User: The target is a lactococcin 972 family bacteriocin from Eubacteriales: MNLKKIGAILTIGGMVISGSYATLSYADNEIGHGSEIITEQVTRKITSGNYDGGYWIRGKSDSNKVVSKYKHYTASKWRASTTNGTGSYHDGGWKTPDKNDNRSLSVSEKLTWTSSGVNKANYDYQK

The starting binder is a nanobody: EVQLVESGGGVVQPGGSLRLSCVASRIDYKLKFVAWYRQTPGNQRDWLATIYPEIPATYADSVKGRFTVSRDNAKNTVYLQMNSLRPEDTALYYCRDFVYDYWGQGTLVTVSS

Predicted structure:
């Protein structure tokens, strides 16, 4: 439990946590993030698996794009995003629960992977 | 290169049942995040059901209660069990893998008397 004993924030609003105890841990525990640097790979270039209560697909596509795709199983919203070595950014948009994965899977796959700089795949969610 | 292969389509009377199968063309490609679609001539593909690695499958309202998606990990096969078939279920049925966005070529289901 690390950060949630700092104090309540729900009654104060905003993203900053301060104040009392009770049930506050929620502001920090309600937001999650993951990131992976996408490097050149010799074999299968996209990996996937369960991460933080969602399914995360990430890597470099056959068309040399930085890929992040994410769907959270229980969160209220989630988002996949990418950056490449030029500093460009793209995200697949915030998604909410929906039975049809065409509408609920967040997909970022527009940026060209670059041999210089840092290429990253990311996901975010809010419980 | 991986292709998905659907099978199990055919002709059946209204009220009948069929089970479709989806496999990958390479044995080392594990199917984890897969959906079923169907398409009639002149229309876009309609989503039917999705199976996930660890949570219950989801279904379109038009097939809920009649269709069930399942998986056999030992055979690396995803199934679509179709019961209480109706003439409007006549279509070309496809599976899709979301990891690399692979599709199959489809298997035809015809429901007619």
């Amino acid at each position: 439990m690390n950060l949630k004993k700092i104090g309540a924030i729900l009654t104060i609003g905003g993203m900053v946590i301060s104040g009392s105890y009770a049930t506050l841990s929620y502001a920090d525990n309600e937001i999650g993030h993951g990131s992976e640097i996408i490097t050149e790979q010799v074999t299968r270039k996209i990996t996937s698996g369960n991460y933080d209560g969602g399914y995360w697909i990430r890597g470099k596509s056959d068309s040399n794009k930085v890929v992040s795709k994410y769907k959270h199983y229980t969160a209220s919203k989630w988002r996949a995003s990418t950056t490449n070595g030029t500093g460009s950014y793209h995200d697949g948009g915030w998604k909410t629960p929906d039975k049809n994965d065409n509408r609920s899977l967040s997909v970022s796959e527009k940026l060209t992977w670059t041999s210089s700089g840092v290429n990253k795949a990311n996901y975010d969610y809010q419980k | 290169e991986v292709q998905l292969v659907e099978s199990g389509g055919g002709v059946v009377q209204p009220g009948g049942s069929l089970r479709l199968s989806c496999v990958a063309s390479r044995i080392d490609y594990k199917l984890k995040f897969v959906a079923w679609y169907r398409q009639t001539p002149g229309n876009q593909r309609d989503w039917l059901a999705t199976i996930y690695p660890e949570i219950p499958a989801t279904y379109a309202d038009s097939v809920k209660g009649r269709f069930t998606v399942s998986r056999d990990n030992a055979k690396n096969t995803v199934y679509l069990q179709m019961n209480s078939l109706r003439p409007e279920d006549t279509a070309l049925y496809y599976c899709r893998d979301f990891v690399y966005d692979y599709w199959g070529q489809g298997t035809l289901v015809t429901v007619s008397s």

Where do they meet?

Advisor: All structures and binding outcomes here are computed rather than measured. Numbering is sequential along each chain, not an antibody scheme.

The site spans strands, loops and a helical patch. The binder's CDR1 and CDR2 rest on target Y55, K71, Y73 and D101, while CDR3 reaches target I46, S48, I57 and K69. Binder Y37 and R96 hydrogen-bond to target N102, and binder W47 lies against target K99 and N100.

User: What happens with I55→V and F98→E in the binder?

Advisor: I55 touches target Y73. F98 lies against target D101 and L105, with a backbone hydrogen bond to target K69. The mutant is strongly disfavored by the calculation, so the starting design remains the baseline. V55 keeps its contact, but E98 retains only the backbone bond. Binder T50 and R96 lose their hydrogen bonds, and W47 leaves target K99. A carboxylate near target D101 may be repelled.

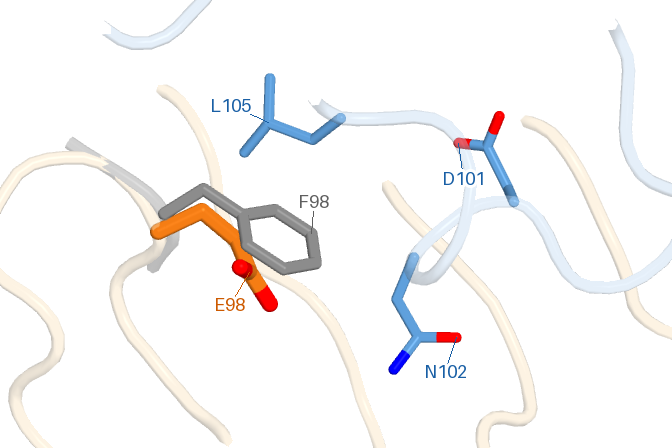
F98→E near target D101, N102 and L105, with the old side chain gray, the new one orange and target residues blue. Dashes in these pictures mark polar contacts in a single prediction; the text goes by what most predictions agree on, which may be fewer bonds.

User: And T50→W with Y59→F?

Advisor: T50 hydrogen-bonds to target D101, while Y59 grazes target K99. Predicted binding is reduced. W50 instead bonds to target S104 and touches target L105, F59 stays peripheral, and R96 loses its bond to target N102. The new contacts apparently fail to replace the old polar ones.

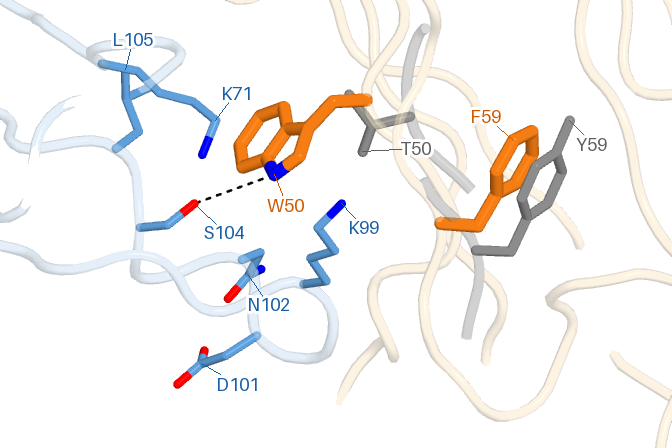
T50→W and Y59→F with target K99, D101, N102, S104 and L105.

User: What about T58→L and Y59→I?

Advisor: Both original CDR2 residues only brush target K99. This mutant is a much poorer predicted binder. L58 reaches target D101, and I59 has no stable partner. These small contact changes do not explain the size of the drop.

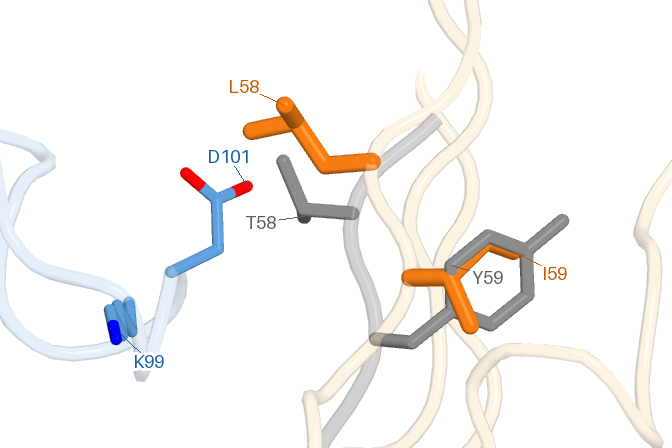
T58→L and Y59→I beside target K99 and D101.

User: How does F98→D fare alone?

Advisor: F98, in CDR3, rests on target D101 and L105. Predicted binding is sharply reduced, and no reliable bound arrangement emerges. Aspartate probably removes useful packing while bringing negative charge toward target D101.

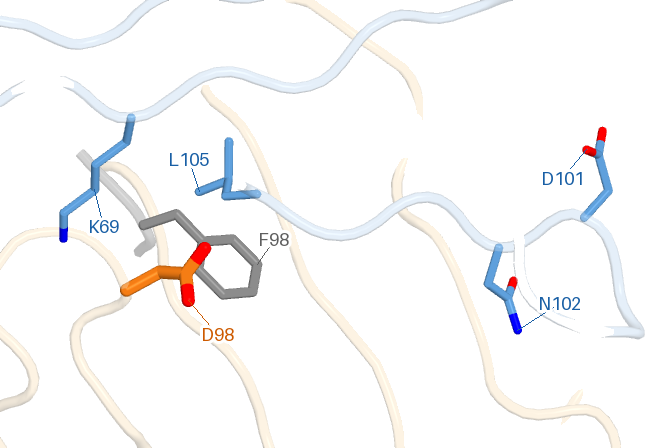
F98→D with target K69, D101, N102 and L105.

User: And T58→D together with F98→D?

Advisor: T58 skims target K99, and F98 covers target D101 and L105. The pair underperforms badly in silico, with no dependable placement. Since F98→D is damaging alone, this says little about D58.

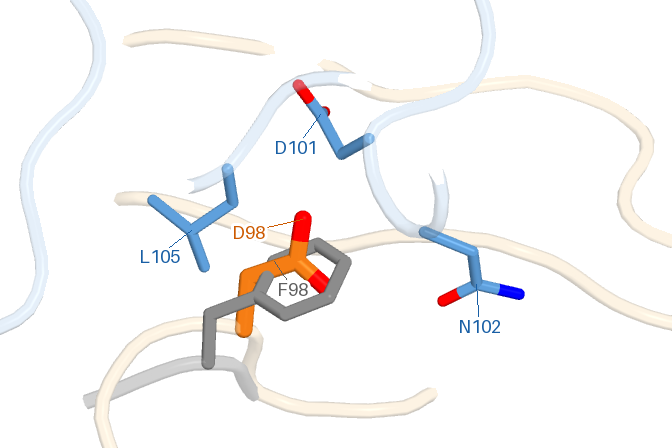
F98→D, overlaid on the earlier pose, near target D101, N102 and L105.

User: What do F33→V and I55→V do?

Advisor: F33, in CDR1, touches target Y55 and D101, and I55 meets target Y73. The mutant is favored by the calculation and becomes the baseline. The valines keep the contacts with those tyrosines, and binder Y52 now also reaches target Y55. Less bulk may let Y52 settle in, though neither substitution is tested alone.

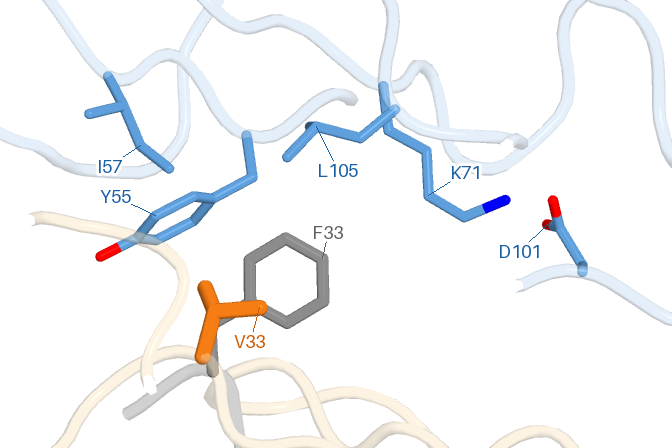
F33→V among target Y55, I57, K71 and D101.

User: How about V33→H with Y59→W?

Advisor: V33 sits against target Y55, while Y59 hardly reaches target K99. The pair is expected to reduce affinity greatly. The modelled complex is too uncertain to read, though histidine may fit poorly against that tyrosine, or tryptophan may crowd the edge.

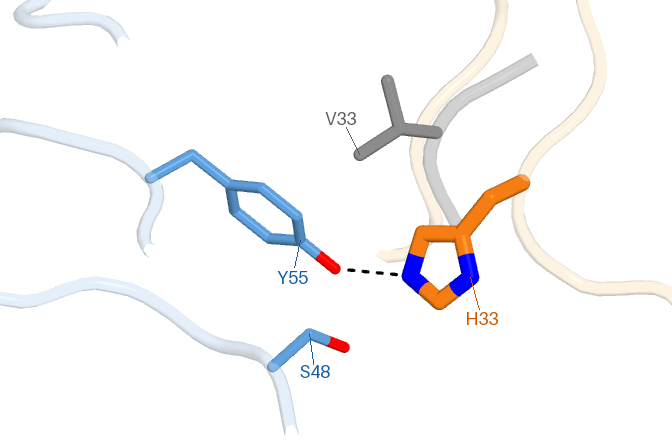
V33→H beside target S48 and Y55.

User: And Y59→D with Y100→F?

Advisor: Y59 grazes target K99. Y100 rests on target I46 and hydrogen-bonds to the backbone of target K45 and I46. The calculation strongly disfavors this mutant. F100 keeps the packing without the bonds, D59 has no lasting contact, and Y37 no longer packs against target N102. Either the missing hydroxyl or the loss of Y59 could matter.

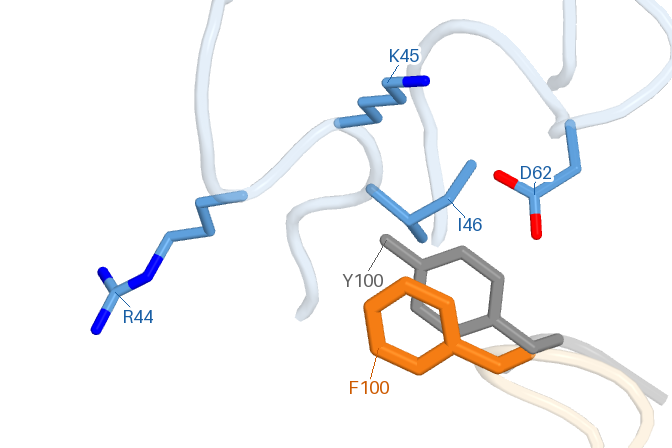
Y100→F with target R44, K45, I46 and D62.

User: What comes of K32→H and Y52→T?

Advisor: K32 lightly touches target S48 and Y55, whereas Y52 nestles among target Y55, K71 and Y73. Predicted binding falls steeply, leaving no trustworthy arrangement. Threonine probably cannot fill the ring's space, although H32 may contribute.

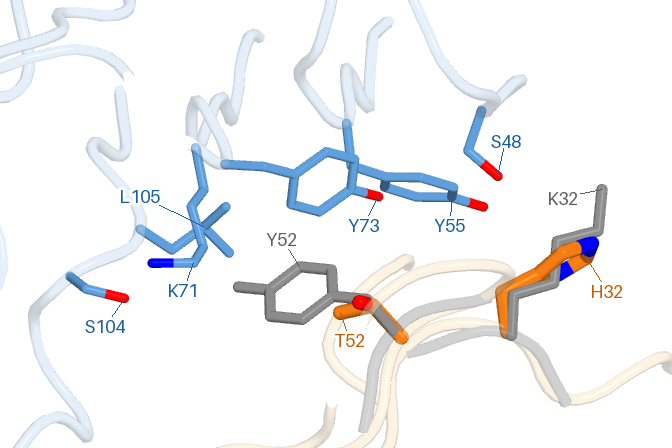
Y52→T and K32→H, overlaid on the earlier pose, with target S48, Y55, K71 and Y73.

User: What about E54→Q and Y100→M?

Advisor: E54 hydrogen-bonds to target N50, and Y100 to the backbone of target K45 and I46. Predicted binding is essentially unchanged, so the baseline stays. Q54 only brushes target N50, and M100 lies against target I46, which binder V99 no longer touches. Those hydrogen bonds therefore seem dispensable, casting more suspicion on the earlier Y59→D.

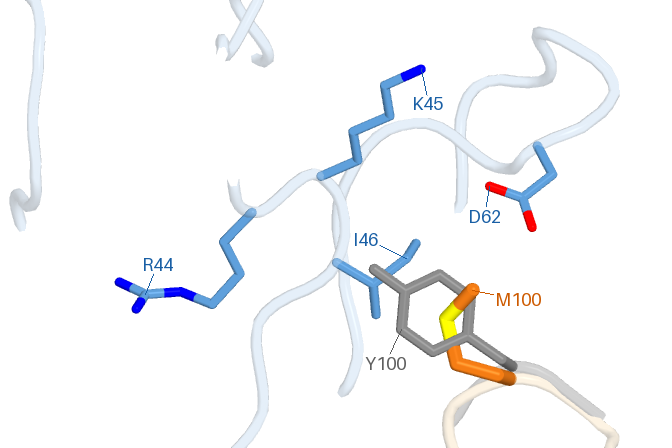
Y100→M near target R44, K45, I46 and D62.

User: And T58→Y with Y100→D?

Advisor: T58 has no steady partner in this baseline, while Y100 engages target K45 and I46. The mutant outperforms in silico, and both substitutions carry forward. Y58 lies against target K71 and D101, and D100 still touches target I46 without the backbone bonds. Added aromatic packing may help, as may an acid near target R44, but their effects cannot be separated.

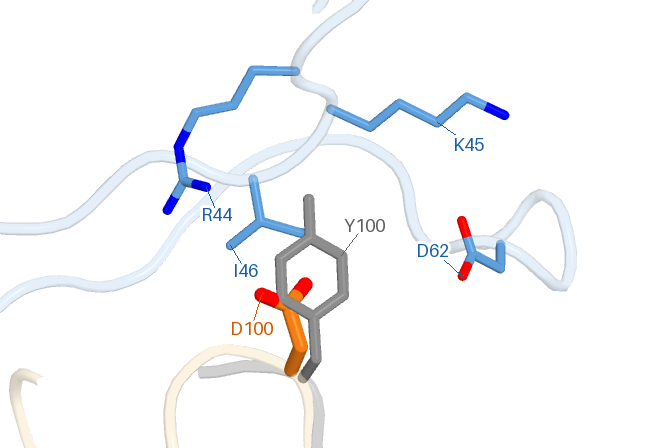
Y100→D near target R44, K45, I46 and D62.

User: How do V33→M and F98→V fare?

Advisor: V33 contacts target Y55. F98 touches target L105 and bonds through its backbone to target K69. This is a far poorer predicted binder, with no credible docking. Methionine may crowd position 33, or valine may be too small at 98.

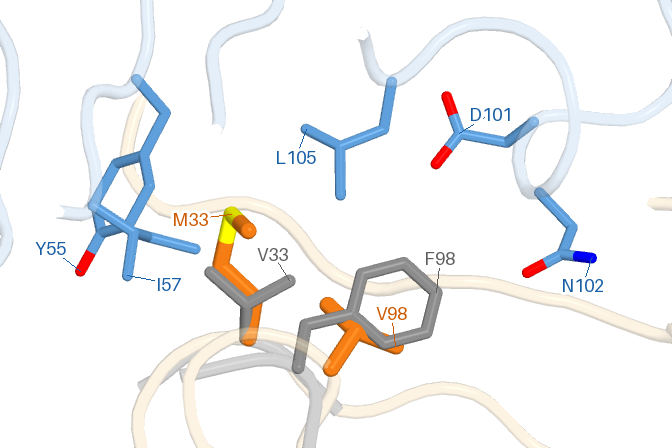
F98→V and V33→M, overlaid on the earlier pose, with target Y55, I57, D101 and L105.

User: And Y52→N with Y58→E?

Advisor: Both tyrosines meet target K71 and D101. Y52 also hydrogen-bonds to that aspartate and touches target Y55 and Y73. The mutant is heavily disfavored by the calculation, and its position is unresolved. Removing both rings plausibly strips away packing, and E58 could repel target D101.

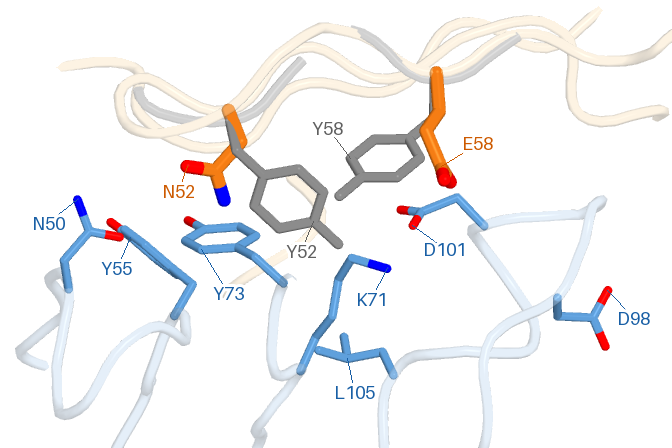
Y52→N and Y58→E, overlaid on the earlier pose, with target Y55, K71, Y73 and D101.

User: What does D100→I do?

Advisor: D100 rests against target I46. The substitution is expected to reduce affinity substantially. I100 makes no persistent contact, and binder D101 loses its salt bridge to target K69. Because tyrosine and methionine are tolerated here, isoleucine's branching near the backbone may be shifting CDR3.

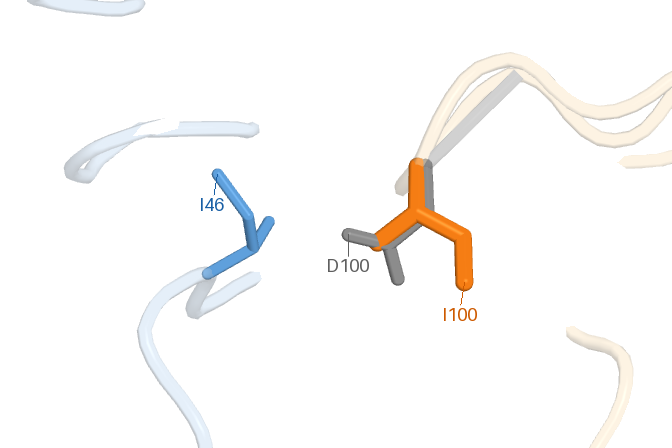
D100→I beside target I46.

User: What about P53→T?

Advisor: P53, in CDR2, leans on target Y55. Predicted binding is improved, making this the baseline. T53 hydrogen-bonds to target N50, and binder E54 now packs against that asparagine too. Threonine offers hydrogen-bond donors that proline lacks, which likely suits this polar spot.

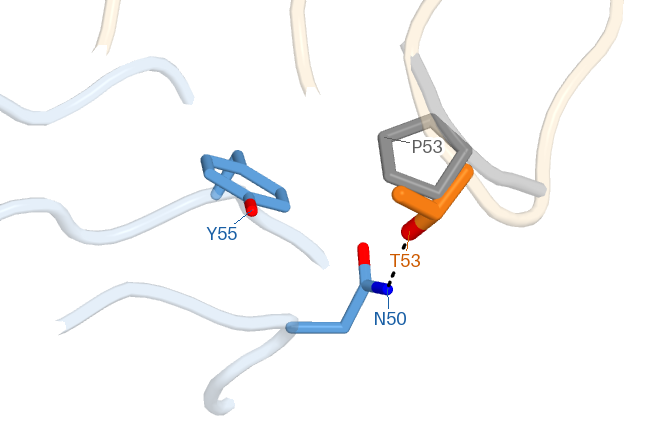
P53→T with target N50 and Y55.

User: And K32→E with V55→A?

Advisor: K32 skims target S48 and Y55, and V55 touches target Y73. The mutant markedly underperforms in silico. Yet E32 gains hydrogen bonds to target S48 and Y55, and A55 still meets target Y73, so the contacts leave the loss unexplained.

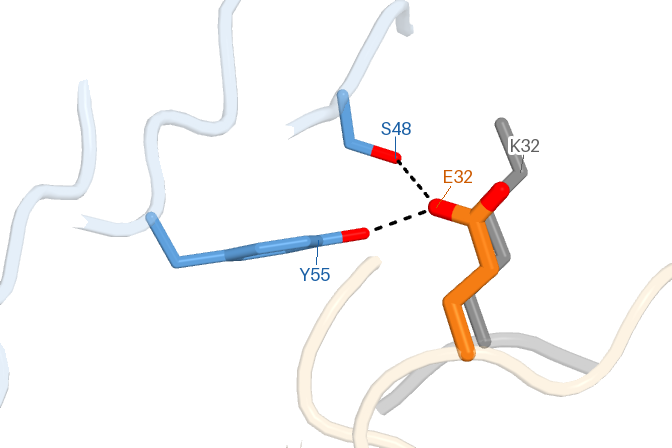
K32→E beside target S48 and Y55.

User: What happens with F98→R and V99→E?

Advisor: F98 makes its backbone bond to target K69, and V99 sits on target I46, S48 and I57. Predicted binding is greatly reduced, with no well-defined complex. Glutamate probably suits the two isoleucines poorly, and arginine may add to the disruption.

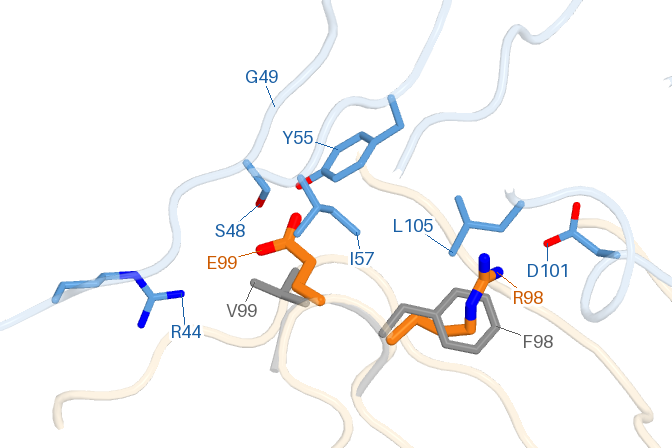
F98→R and V99→E, overlaid on the earlier pose, with target S48, I57, D101 and L105.

User: And Y52→K with F98→P?

Advisor: Y52 contacts target Y55, K71, Y73 and D101, while the F98 backbone bonds to target K69. The calculation strongly disfavors the pair and cannot place it reliably. Lysine may be repelled by target K71, and proline could distort CDR3.

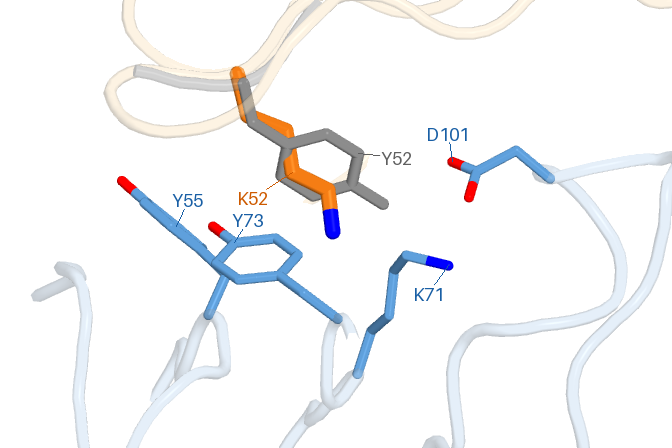
Y52→K, overlaid on the earlier pose, among target Y55, K71, Y73 and D101.

User: Which design is best overall?

Advisor: The one carrying F33→V, P53→T, I55→V, T58→Y and Y100→D, a far better predicted binder than the start, with a confidently modelled interface: EVQLVESGGGVVQPGGSLRLSCVASRIDYKLKVVAWYRQTPGNQRDWLATIYTEVPAYYADSVKGRFTVSRDNAKNTVYLQMNSLRPEDTALYYCRDFVDDYWGQGTLVTVSS

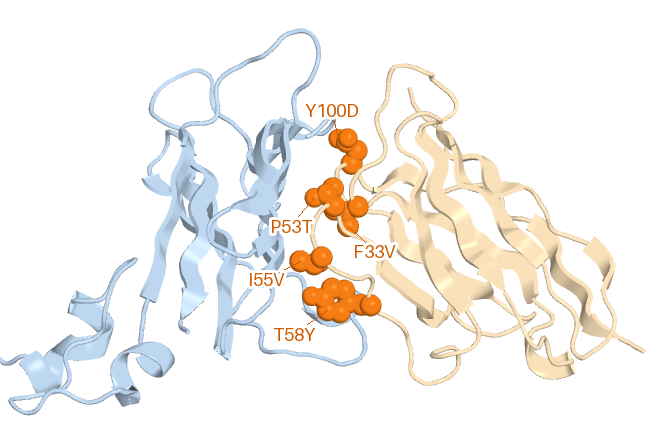
The whole final complex, with the target pale blue, the binder pale orange and side chains that differ from the start as orange spheres.

User: What does this target want from a binder?

Advisor: The predictions favor tyrosines at binder positions 52 and 58 against target K71 and D101, with compact valines at 33 and 55 on target Y55 and Y73. Polar partners surround them: T53 and E54 for target N50, T50 for target D101, and Y37 and R96 for target N102. Framework W47 covers target K99 through N102.

In CDR3, they favor F98, nonpolar V99 on target I46 and I57, and aspartate at 100. Binder acids meet the target's basic residues in the final model: D100 pairs with target R44, D101 with target K69, and framework D61 with target K99.

They argue most directly against aspartate at 98 and isoleucine at 100. Every mutant replacing binder Y52, Y59 or F98 is disfavored, though mostly alongside another substitution, and Y59's faint contacts do not explain its pattern. Extra hydrogen bonds alone do not ensure better predicted binding, so the safer course is to keep these aromatic residues and refine the contacts around them.